The binder covers an acidic patch on the acyl carrier protein of Actinomadura, made up of a helix, the loop that follows it and part of a neighbouring helix. Carboxylates dominate this surface, with some aliphatic side chains between them.

The target sequence is: MQRSMDASQRAQVREIVAEILELDPEEILPASHFREDHGADSMSLIDILGSLEKEFDVSIDETELARMVSLDGVLAVLADAEAA

The binder is a nanobody, and it starts as: QVQLVESGGGLVQAGGSLRLACIASGRTFDIRAMAWFRQAPGKEREFVAAIRWLLGRTYYGESVKGRFTISRDNAKNTVYLQMNRLKPEDTAVYFCAARLSYRKPPSDLNGYDFWGQGTQVTVSS

A model of the two together, with the target as the first chain:
Amino acid sequence: MQRSMDASQRAQVREIVAEILELDPEEILPASHFREDHGADSMSLIDILGSLEKEFDVSIDETELARMVSLDGVLAVLADAEAA
Amino acid sequence: QVQLVESGGGLVQAGGSLRLACIASGRTFDIRAMAWFRQAPGKEREFVAAIRWLLGRTYYGESVKGRFTISRDNAKNTVYLQMNRLKPEDTAVYFCAARLSYRKPPSDLNGYDFWGQGTQVTVSS
């Protein structure tokens, strides 16, 4: 079952990613690649996953990290995630 | 547009404890981190501790790690510094700082946009 993400939730996700990657939110475009465009490492991506699980009260399998390569990917994963 | 007011400084014996508070006011919704720095007479301003506002991640200078704890109260726009096992070398003016950007390391004083007036902490032997 897929949840709908409103503009406020999308902004919240962007802010969380920005804090972890040490970027200002304006630097993170929806399709920009966390690793290739922003220098993210695997620890940062794991931190993003865990922080989103906590903030949105969802469960995200670590296999979803392959999809969590951009804001668009993260939002898609969150839309598919099951309640924790 | 952000004002920072420190409190809680004073004179304490070595081995004692103090709790500093910093209240932020004004346009506080853009604050991304708050920190404590300190400056002893004749020395450079030194990083003490920082806290990222959204996720609460904390950072400490090596000389205070394990003895000091930074925390926050989001509802009051307040950050605290609990200082335990104080030593004479902790004597300094303690400054609260706030920043609007995530970009620079939390220990880089040049990353902070607003500063308080400072509060004196004196640790006697």
């Amino acid at each position: 079952m897929q949840r709908s993400m409103d503009a406020s939730q999308r902004a919240q996700v962007r802010e969380i990613v920005a804090e972890i990657l040490e970027l200002d939110p304006e630097e993170i475009l929806p399709a920009s690649h966390f690793r290739e465009d922003h220098g993210a490492d695997s620890m940062s991506l794991i931190d993003i996953l865990g922080s989103l699980e906590k903030e949105f009260d969802v469960s995200i399998d670590e296999t979803e990290l392959a999809r969590m390569v951009s804001l668009d990917g993260v939002l898609a994963v969150l839309a598919d995630a099951e309640a924790a | 547009q952000v004002q920072l007011v420190e409190s809680g400084g004073g004179l304490v014996q070595a081995g004692g404890s103090l709790r500093l508070a910093c209240i932020a006011s004004g346009r506080t919704f853009d604050i991304r981190a708050m920190a404590w720095f300190r400056q002893a007479p004749g020395k450079e301003r030194e990083f003490v501790a920082a806290i990222r506002w959204l996720l609460g991640r904390t950072y400490y200078g090596e000389s205070v790690k394990g003895r000091f704890t930074i925390s926050r109260d989001n509802a009051k726009n307040t950050v605290y510094l609990q200082m335990n096992r104080l030593k004479p070398e902790d004597t300094a003016v303690y400054f609260c700082a706030a920043r609007l950007s995530y970009r620079k390391p939390p220990s880089d004083l040049n990353g902070y946009d607003f500063w308080g007036q400072g509060t004196q902490v004196t640790v006697s032997s």

Numbering runs sequentially along each chain and follows no antibody scheme. All structures and outcomes here are computed, and none has been checked by experiment.

Initially, the binder's CDR2 lies against the target's Glu15, Ile16, Glu19 and Ile20 and reaches across to Asp47 and Ser51. CDR3 follows the target's loop from Glu22 to Asp24, while Arg32 of CDR1 pairs with the target's Glu15. Each step modifies the best design so far, which we call the reference.

## Step 1: L55F and Y102F

Predicted binding after L55F and Y102F is much weaker. In the reference, CDR2's Leu55 rests on the target's Ile16, Glu19, Ile20 and Ser51, and CDR3's Tyr102 hydrogen-bonds to Glu15. The variant cannot be placed reliably, so either the added bulk at 55 or the missing hydroxyl at 102 could be responsible.

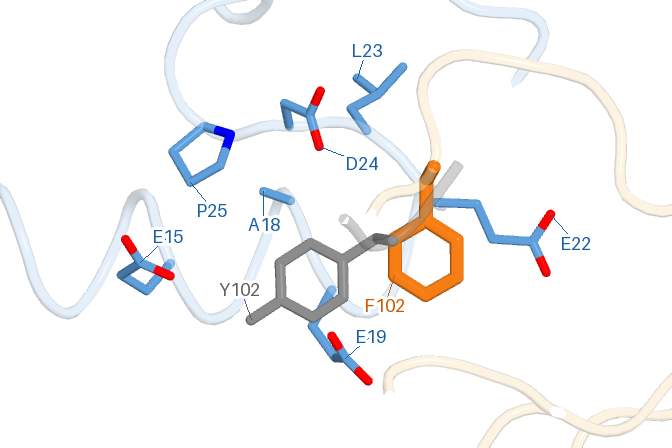
Y102F near the target's Glu15, Glu19 and Asp24, with the old side chain gray, the new one orange and target residues blue. Throughout, dashed lines are the polar contacts of just the one model drawn; the text follows the consensus of the predictions, so the two can differ.

## Step 2: L54Y and Y102M

With L54Y and Y102M, modelled binding comes out weaker than for the reference. A large ring replaces the leucine lying on the target's Glu15 and Ile16, and methionine cannot reproduce the tyrosine's hydrogen bond to Glu15. The pose is too uncertain to show new contacts.

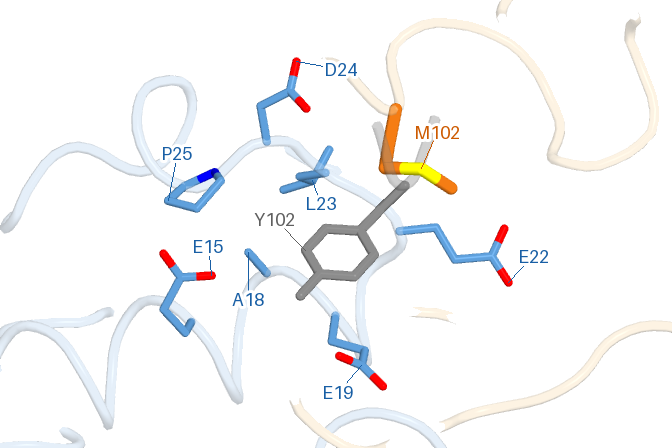
Y102M beside the target's Glu15, Glu19 and Leu23.

## Step 3: W53V, L54S and L109A

The model estimates that W53V, L54S and L109A together diminish binding. The binder's Trp53 only grazes the target's Glu19, and Leu109 in CDR3 has no lasting contact. Serine gives up nonpolar surface against the target's Ile16, a plausible cost, although no dependable pose emerges.

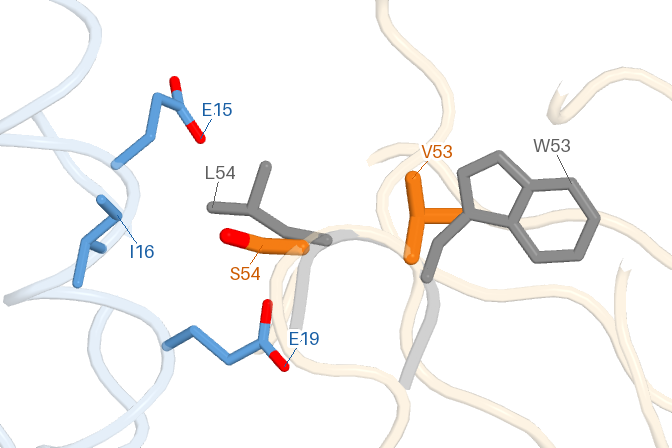
L54S and W53V with the target's Glu15, Ile16 and Glu19.

## Step 4: R52K and Y102R

Compared with the reference, the binder carrying R52K and Y102R shows essentially no change in predicted affinity. Lys52 keeps the salt bridge to the target's Glu22 but drops a hydrogen bond to the Glu19 backbone. Arg102 forms salt bridges with the target's Glu15 and Glu19 while losing touch with Pro25. Gains and losses seem to cancel, and the reference stays.

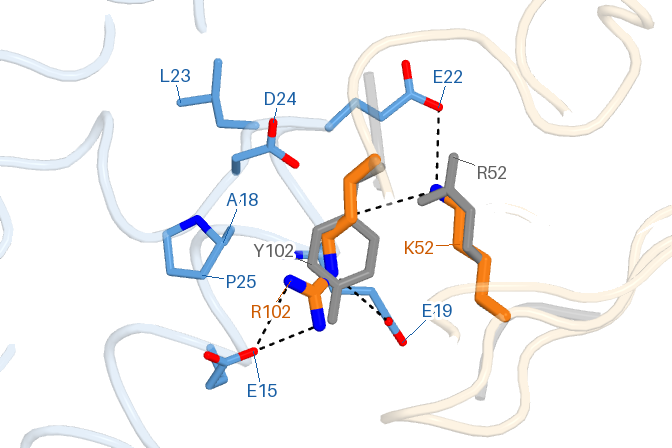
Y102R and R52K among the target's Glu15, Glu19 and Glu22.

## Step 5: L54H and Y102R

The L54H and Y102R variant shows poorer predicted binding, and its placement is unclear. Since Arg102 was tolerated alongside Lys52, suspicion falls on the polar histidine next to the target's Ile16, though position 52 also differs between these variants.

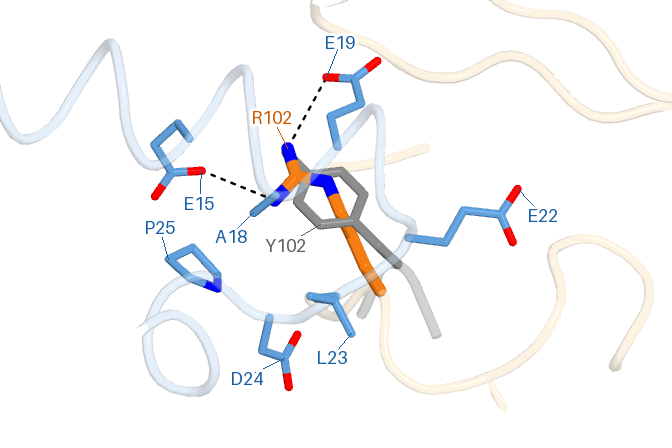
Y102R with the target's Glu15, Glu19 and Asp24.

## Step 6: L54V and S101T

Computed binding after L54V and S101T is about the same. Val54 still touches the target's Ile16 and keeps its backbone hydrogen bond to Glu19, but no longer reaches Glu15. In CDR3, Thr101 hydrogen-bonds to the target's Asp24 just as serine does. Neither change is adopted here.

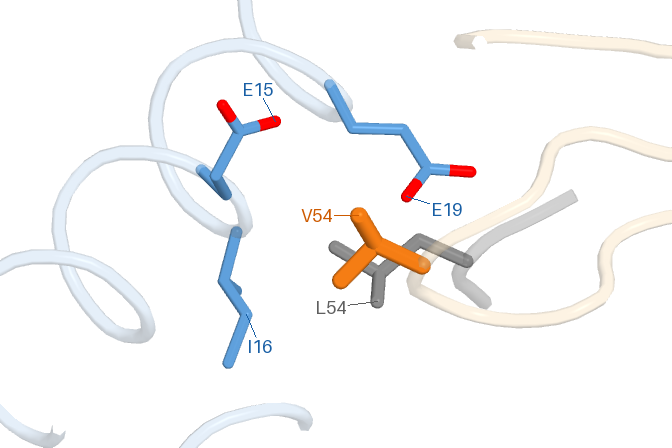
L54V against the target's Glu15, Ile16 and Glu19.

## Step 7: L54V, R99L and S101T

With L54V, R99L and S101T, predicted binding comes out stronger, and this becomes the reference. Val54 now touches both Glu15 and Ile16 on the target, and Thr101 holds Asp24. Only R99L separates this variant from the previous one, yet neither residue at 99 makes steady target contact. An indirect effect on the shape of CDR3 is possible.

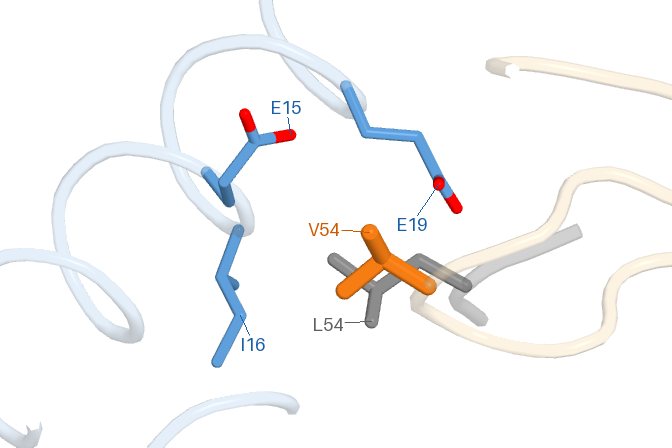
L54V beside the target's Glu15, Ile16 and Glu19.

## Step 8: R52K and Y102R

The model estimates that R52K and Y102R now boost binding, and both are carried forward. Lys52 preserves the salt bridge to the target's Glu22. Arg102 turns the tyrosine's hydrogen bond with Glu15 into a salt bridge and adds a hydrogen bond to the target's Leu23 backbone. The binder's Trp53 gains a backbone hydrogen bond to Glu19, while Arg32 releases Glu15. This pair was neutral in step 4, so its value apparently depends on the surrounding residues.

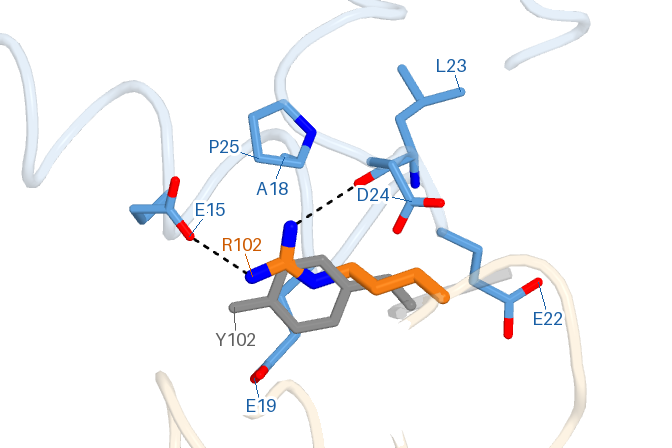
Y102R along the target's Glu15, Leu23 and Asp24.

## Step 9: K52R, V54L and T101S

Relative to the reference, the binder carrying K52R, V54L and T101S shows a large loss of predicted affinity. Arg52 and Leu54 make much the same contacts as the residues they replace, but Ser101 no longer holds the target's Asp24, and Trp53 loses its bond to Glu19. Threonine's branching may help orient its hydroxyl, though serine managed that bond in the starting design.

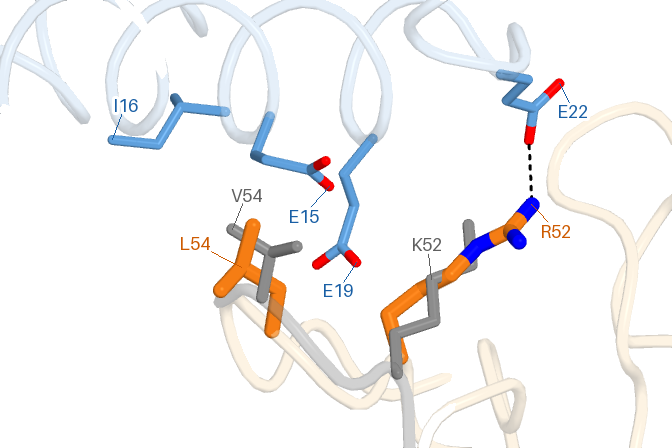
V54L and K52R near the target's Ile16, Glu19 and Glu22.

## Step 10: W53V, V54F and R102Y

The W53V, V54F and R102Y variant shows far poorer modelled binding. Val53 lacks the backbone hydrogen bond to the target's Glu19, and Phe54 loses contact with Ile16. Tyr102 gives up the salt bridge to Glu15 and the hydrogen bond to the Leu23 backbone. Both loops lose contacts, so no single change can be blamed.

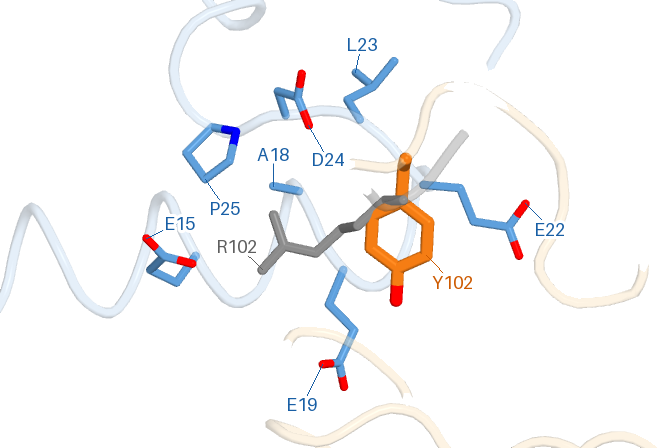
R102Y with the target's Glu15, Glu22 and Leu23.

## Step 11: F29S and K104Y

Predicted binding after F29S and K104Y is stronger, and both enter the reference. Neither position, in CDR1 and CDR3 respectively, has steady target contact before or after. Elsewhere, the binder's Arg32 picks up the target's Asp24 and Arg102 switches from Glu15 to Glu19, while Lys52 and Arg103 lose their salt bridges to Glu22 and Glu27. These shifts do not readily explain the gain.

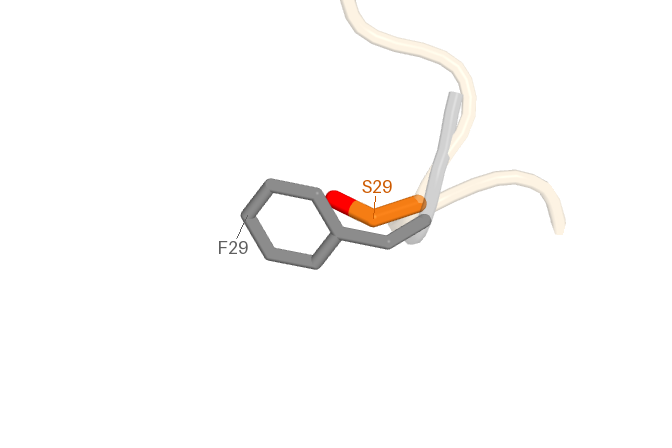
F29S, with no target residue close enough to be drawn.

## Step 12: G56Y, R57N and T101H

With G56Y, R57N and T101H, computed binding comes out much weaker, with no trustworthy pose. In the reference, CDR2's Arg57 forms a salt bridge with the target's Asp47 and a hydrogen bond with Ser51. Asparagine is shorter and uncharged, tyrosine may strain the loop at Gly56, and histidine removes the hydroxyl facing Asp24.

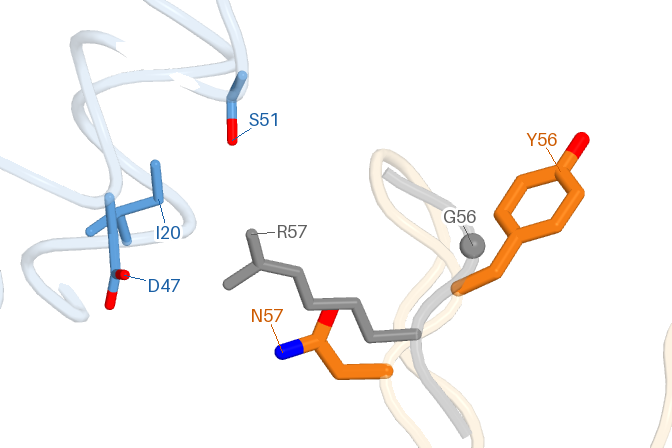
R57N and G56Y near the target's Ile20, Asp47 and Ser51.

## Step 13: W53H and T101Y

The model estimates that W53H and T101Y reduce binding. His53 retains the backbone hydrogen bond to the target's Glu19, whereas Tyr101 merely leans on Asp24. That lost hydrogen bond is a likely cost, perhaps because tyrosine holds its hydroxyl too far out.

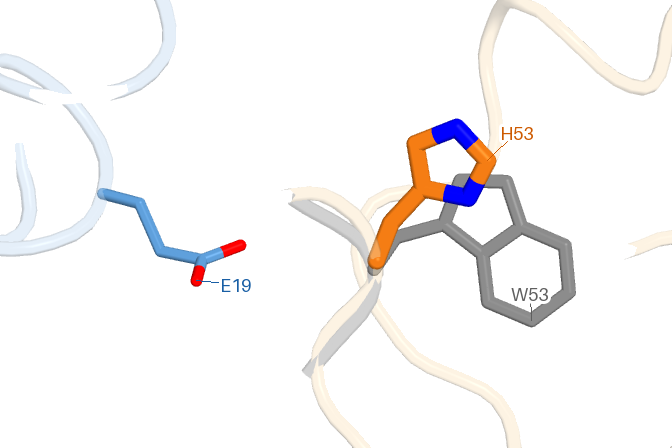
W53H next to the target's Glu19.

## Step 14: L55A and R57K

Against the reference, the binder carrying L55A and R57K shows a steep loss of predicted affinity, and its position is poorly defined. Alanine is probably too small to fill Leu55's place among the target's Ile16, Ile20, Ser51 and Glu55. Lysine keeps the charge at 57 but may not span Asp47 and Ser51 as arginine does.

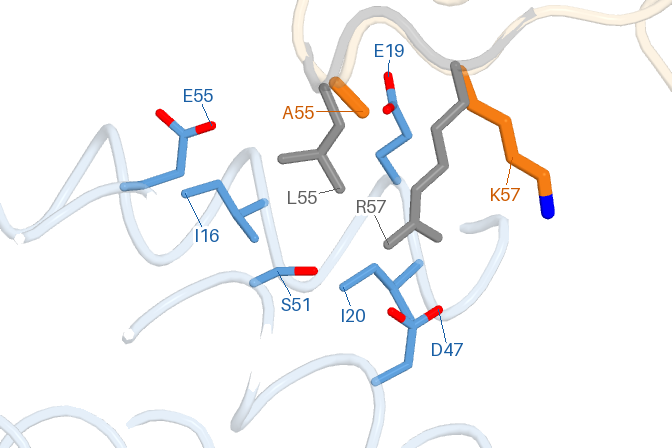
L55A and R57K laid onto the earlier design's pose, with the target's Ile16, Ile20, Asp47 and Ser51.

## Step 15: L55Y and T101S

The L55Y and T101S variant shows much poorer predicted binding and no convincing pose. Phenylalanine, alanine and tyrosine at 55 all accompany large losses, suggesting that the site by the target's Ile16 and Ile20 suits leucine's size and shape. Serine at 101 may contribute, as it may in step 9.

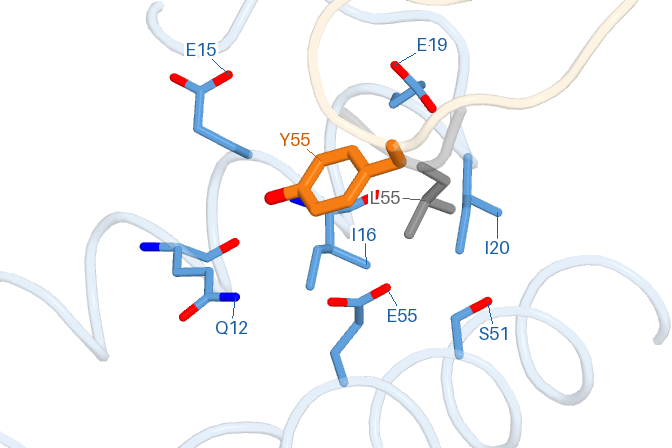
L55Y laid onto the earlier design's pose, among the target's Ile16, Ile20 and Glu55.

## Step 16: K52H and W53N

Modelled binding after K52H and W53N is far weaker. His52 still lies on the target's Glu19, but is likely neutral in an acidic neighbourhood. Asn53 loses the backbone hydrogen bond to Glu19, and the binder's Arg57 lets go of Ser51, hinting that CDR2 sits less well.

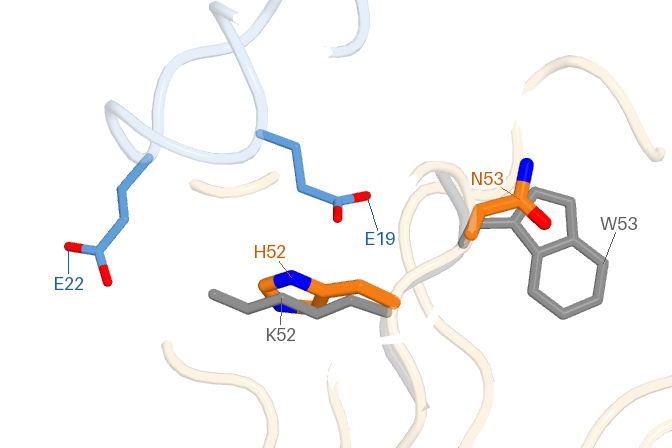
K52H and W53N by the target's Glu19 and Glu22.

## Step 17: K52R, L99A and R102Y

With K52R, L99A and R102Y, predicted binding comes out far weaker. Arg52 gains a salt bridge to the target's Glu22, but Tyr102 loses the salt bridge to Glu19 and the hydrogen bonds to Leu23 and Asp24. Ala99, like leucine, stays off the target. The loosened hold of CDR3 plausibly outweighs the gain at 52.

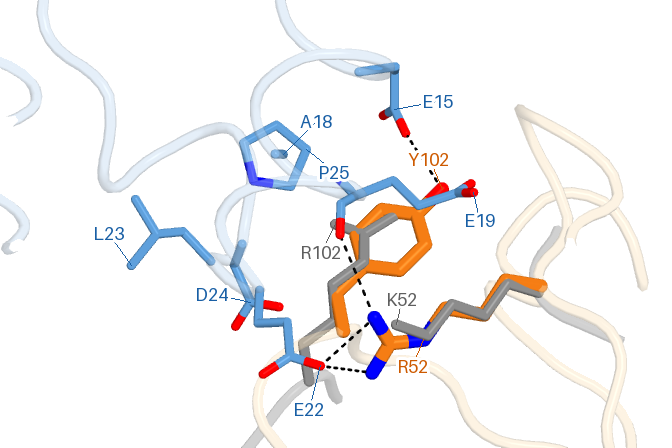
R102Y and K52R with the target's Glu19, Glu22, Leu23 and Asp24.

## Step 18: G56I and T101L

The model estimates that G56I and T101L sharply diminish binding, and the pose is unresolved. Gly56 only brushes the target's Glu19, so a branched residue there may disturb the CDR2 backbone. Leucine at 101 has no hydroxyl to offer the target's Asp24.

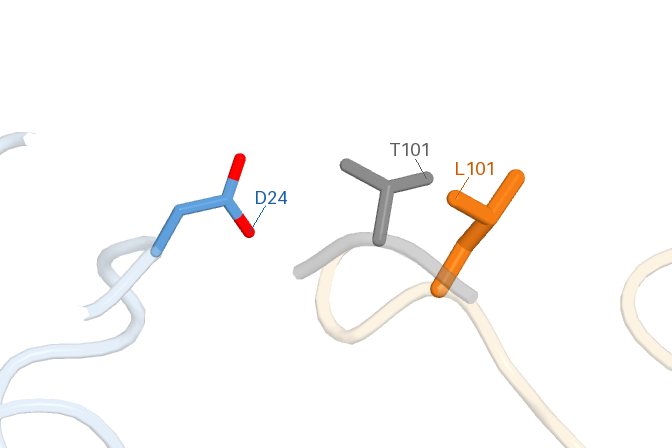
T101L facing the target's Asp24.

## Step 19: L100Y, T101L and R102I

Compared with the reference, the binder carrying L100Y, T101L and R102I shows a large drop in predicted affinity, again without a reliable pose. Leu100 in CDR3 has only marginal contact with the target's Asp24. The likelier problem is that nonpolar side chains at 101 and 102 cannot pair with Asp24 and Glu19.

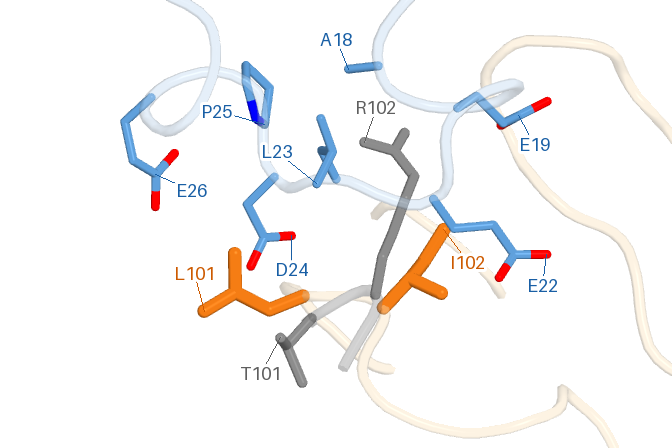
R102I and T101L laid onto the earlier design's pose, with the target's Glu19, Leu23 and Asp24.

## What this target wants

The best design is the reference from step 11, which carries F29S, R52K, L54V, R99L, S101T, Y102R and K104Y. It is predicted to bind far better than the start, with a confidently modelled interface.

Its sequence is: QVQLVESGGGLVQAGGSLRLACIASGRTSDIRAMAWFRQAPGKEREFVAAIKWVLGRTYYGESVKGRFTISRDNAKNTVYLQMNRLKPEDTAVYFCAALLTRRYPPSDLNGYDFWGQGTQVTVSS

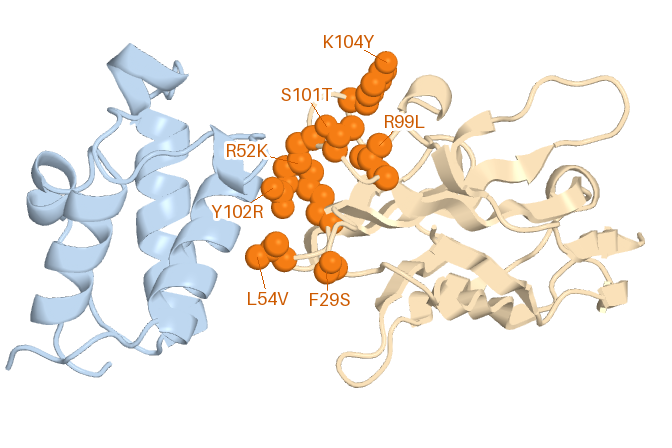
The whole final complex, with the target pale blue, the binder pale orange and side chains that differ from the start as orange spheres.

The predictions favor a compact aliphatic centre in CDR2, with Val54 and Leu55 against the target's Ile16 and Leu55 reaching Ile20. The backbone of binder residues 53 to 55 hydrogen-bonds to the target's Glu19, and Lys52 lies against that same residue. Around this centre they favor arginines on carboxylates: the binder's Arg57 on Asp47, Arg102 on Glu19 and Arg32 on Asp24. Position 101 is best served by a short hydroxyl side chain, preferably threonine, aimed at Asp24. Leu99, and Ser29 with Tyr104, appear to help without steady target contact.

The predictions argue against rings or polar residues at 54, anything tried in place of Leu55 or Gly56, bulky residues at 101 and nonpolar ones at 102. These changes always come in combination, so each warning is an inference from the overall pattern.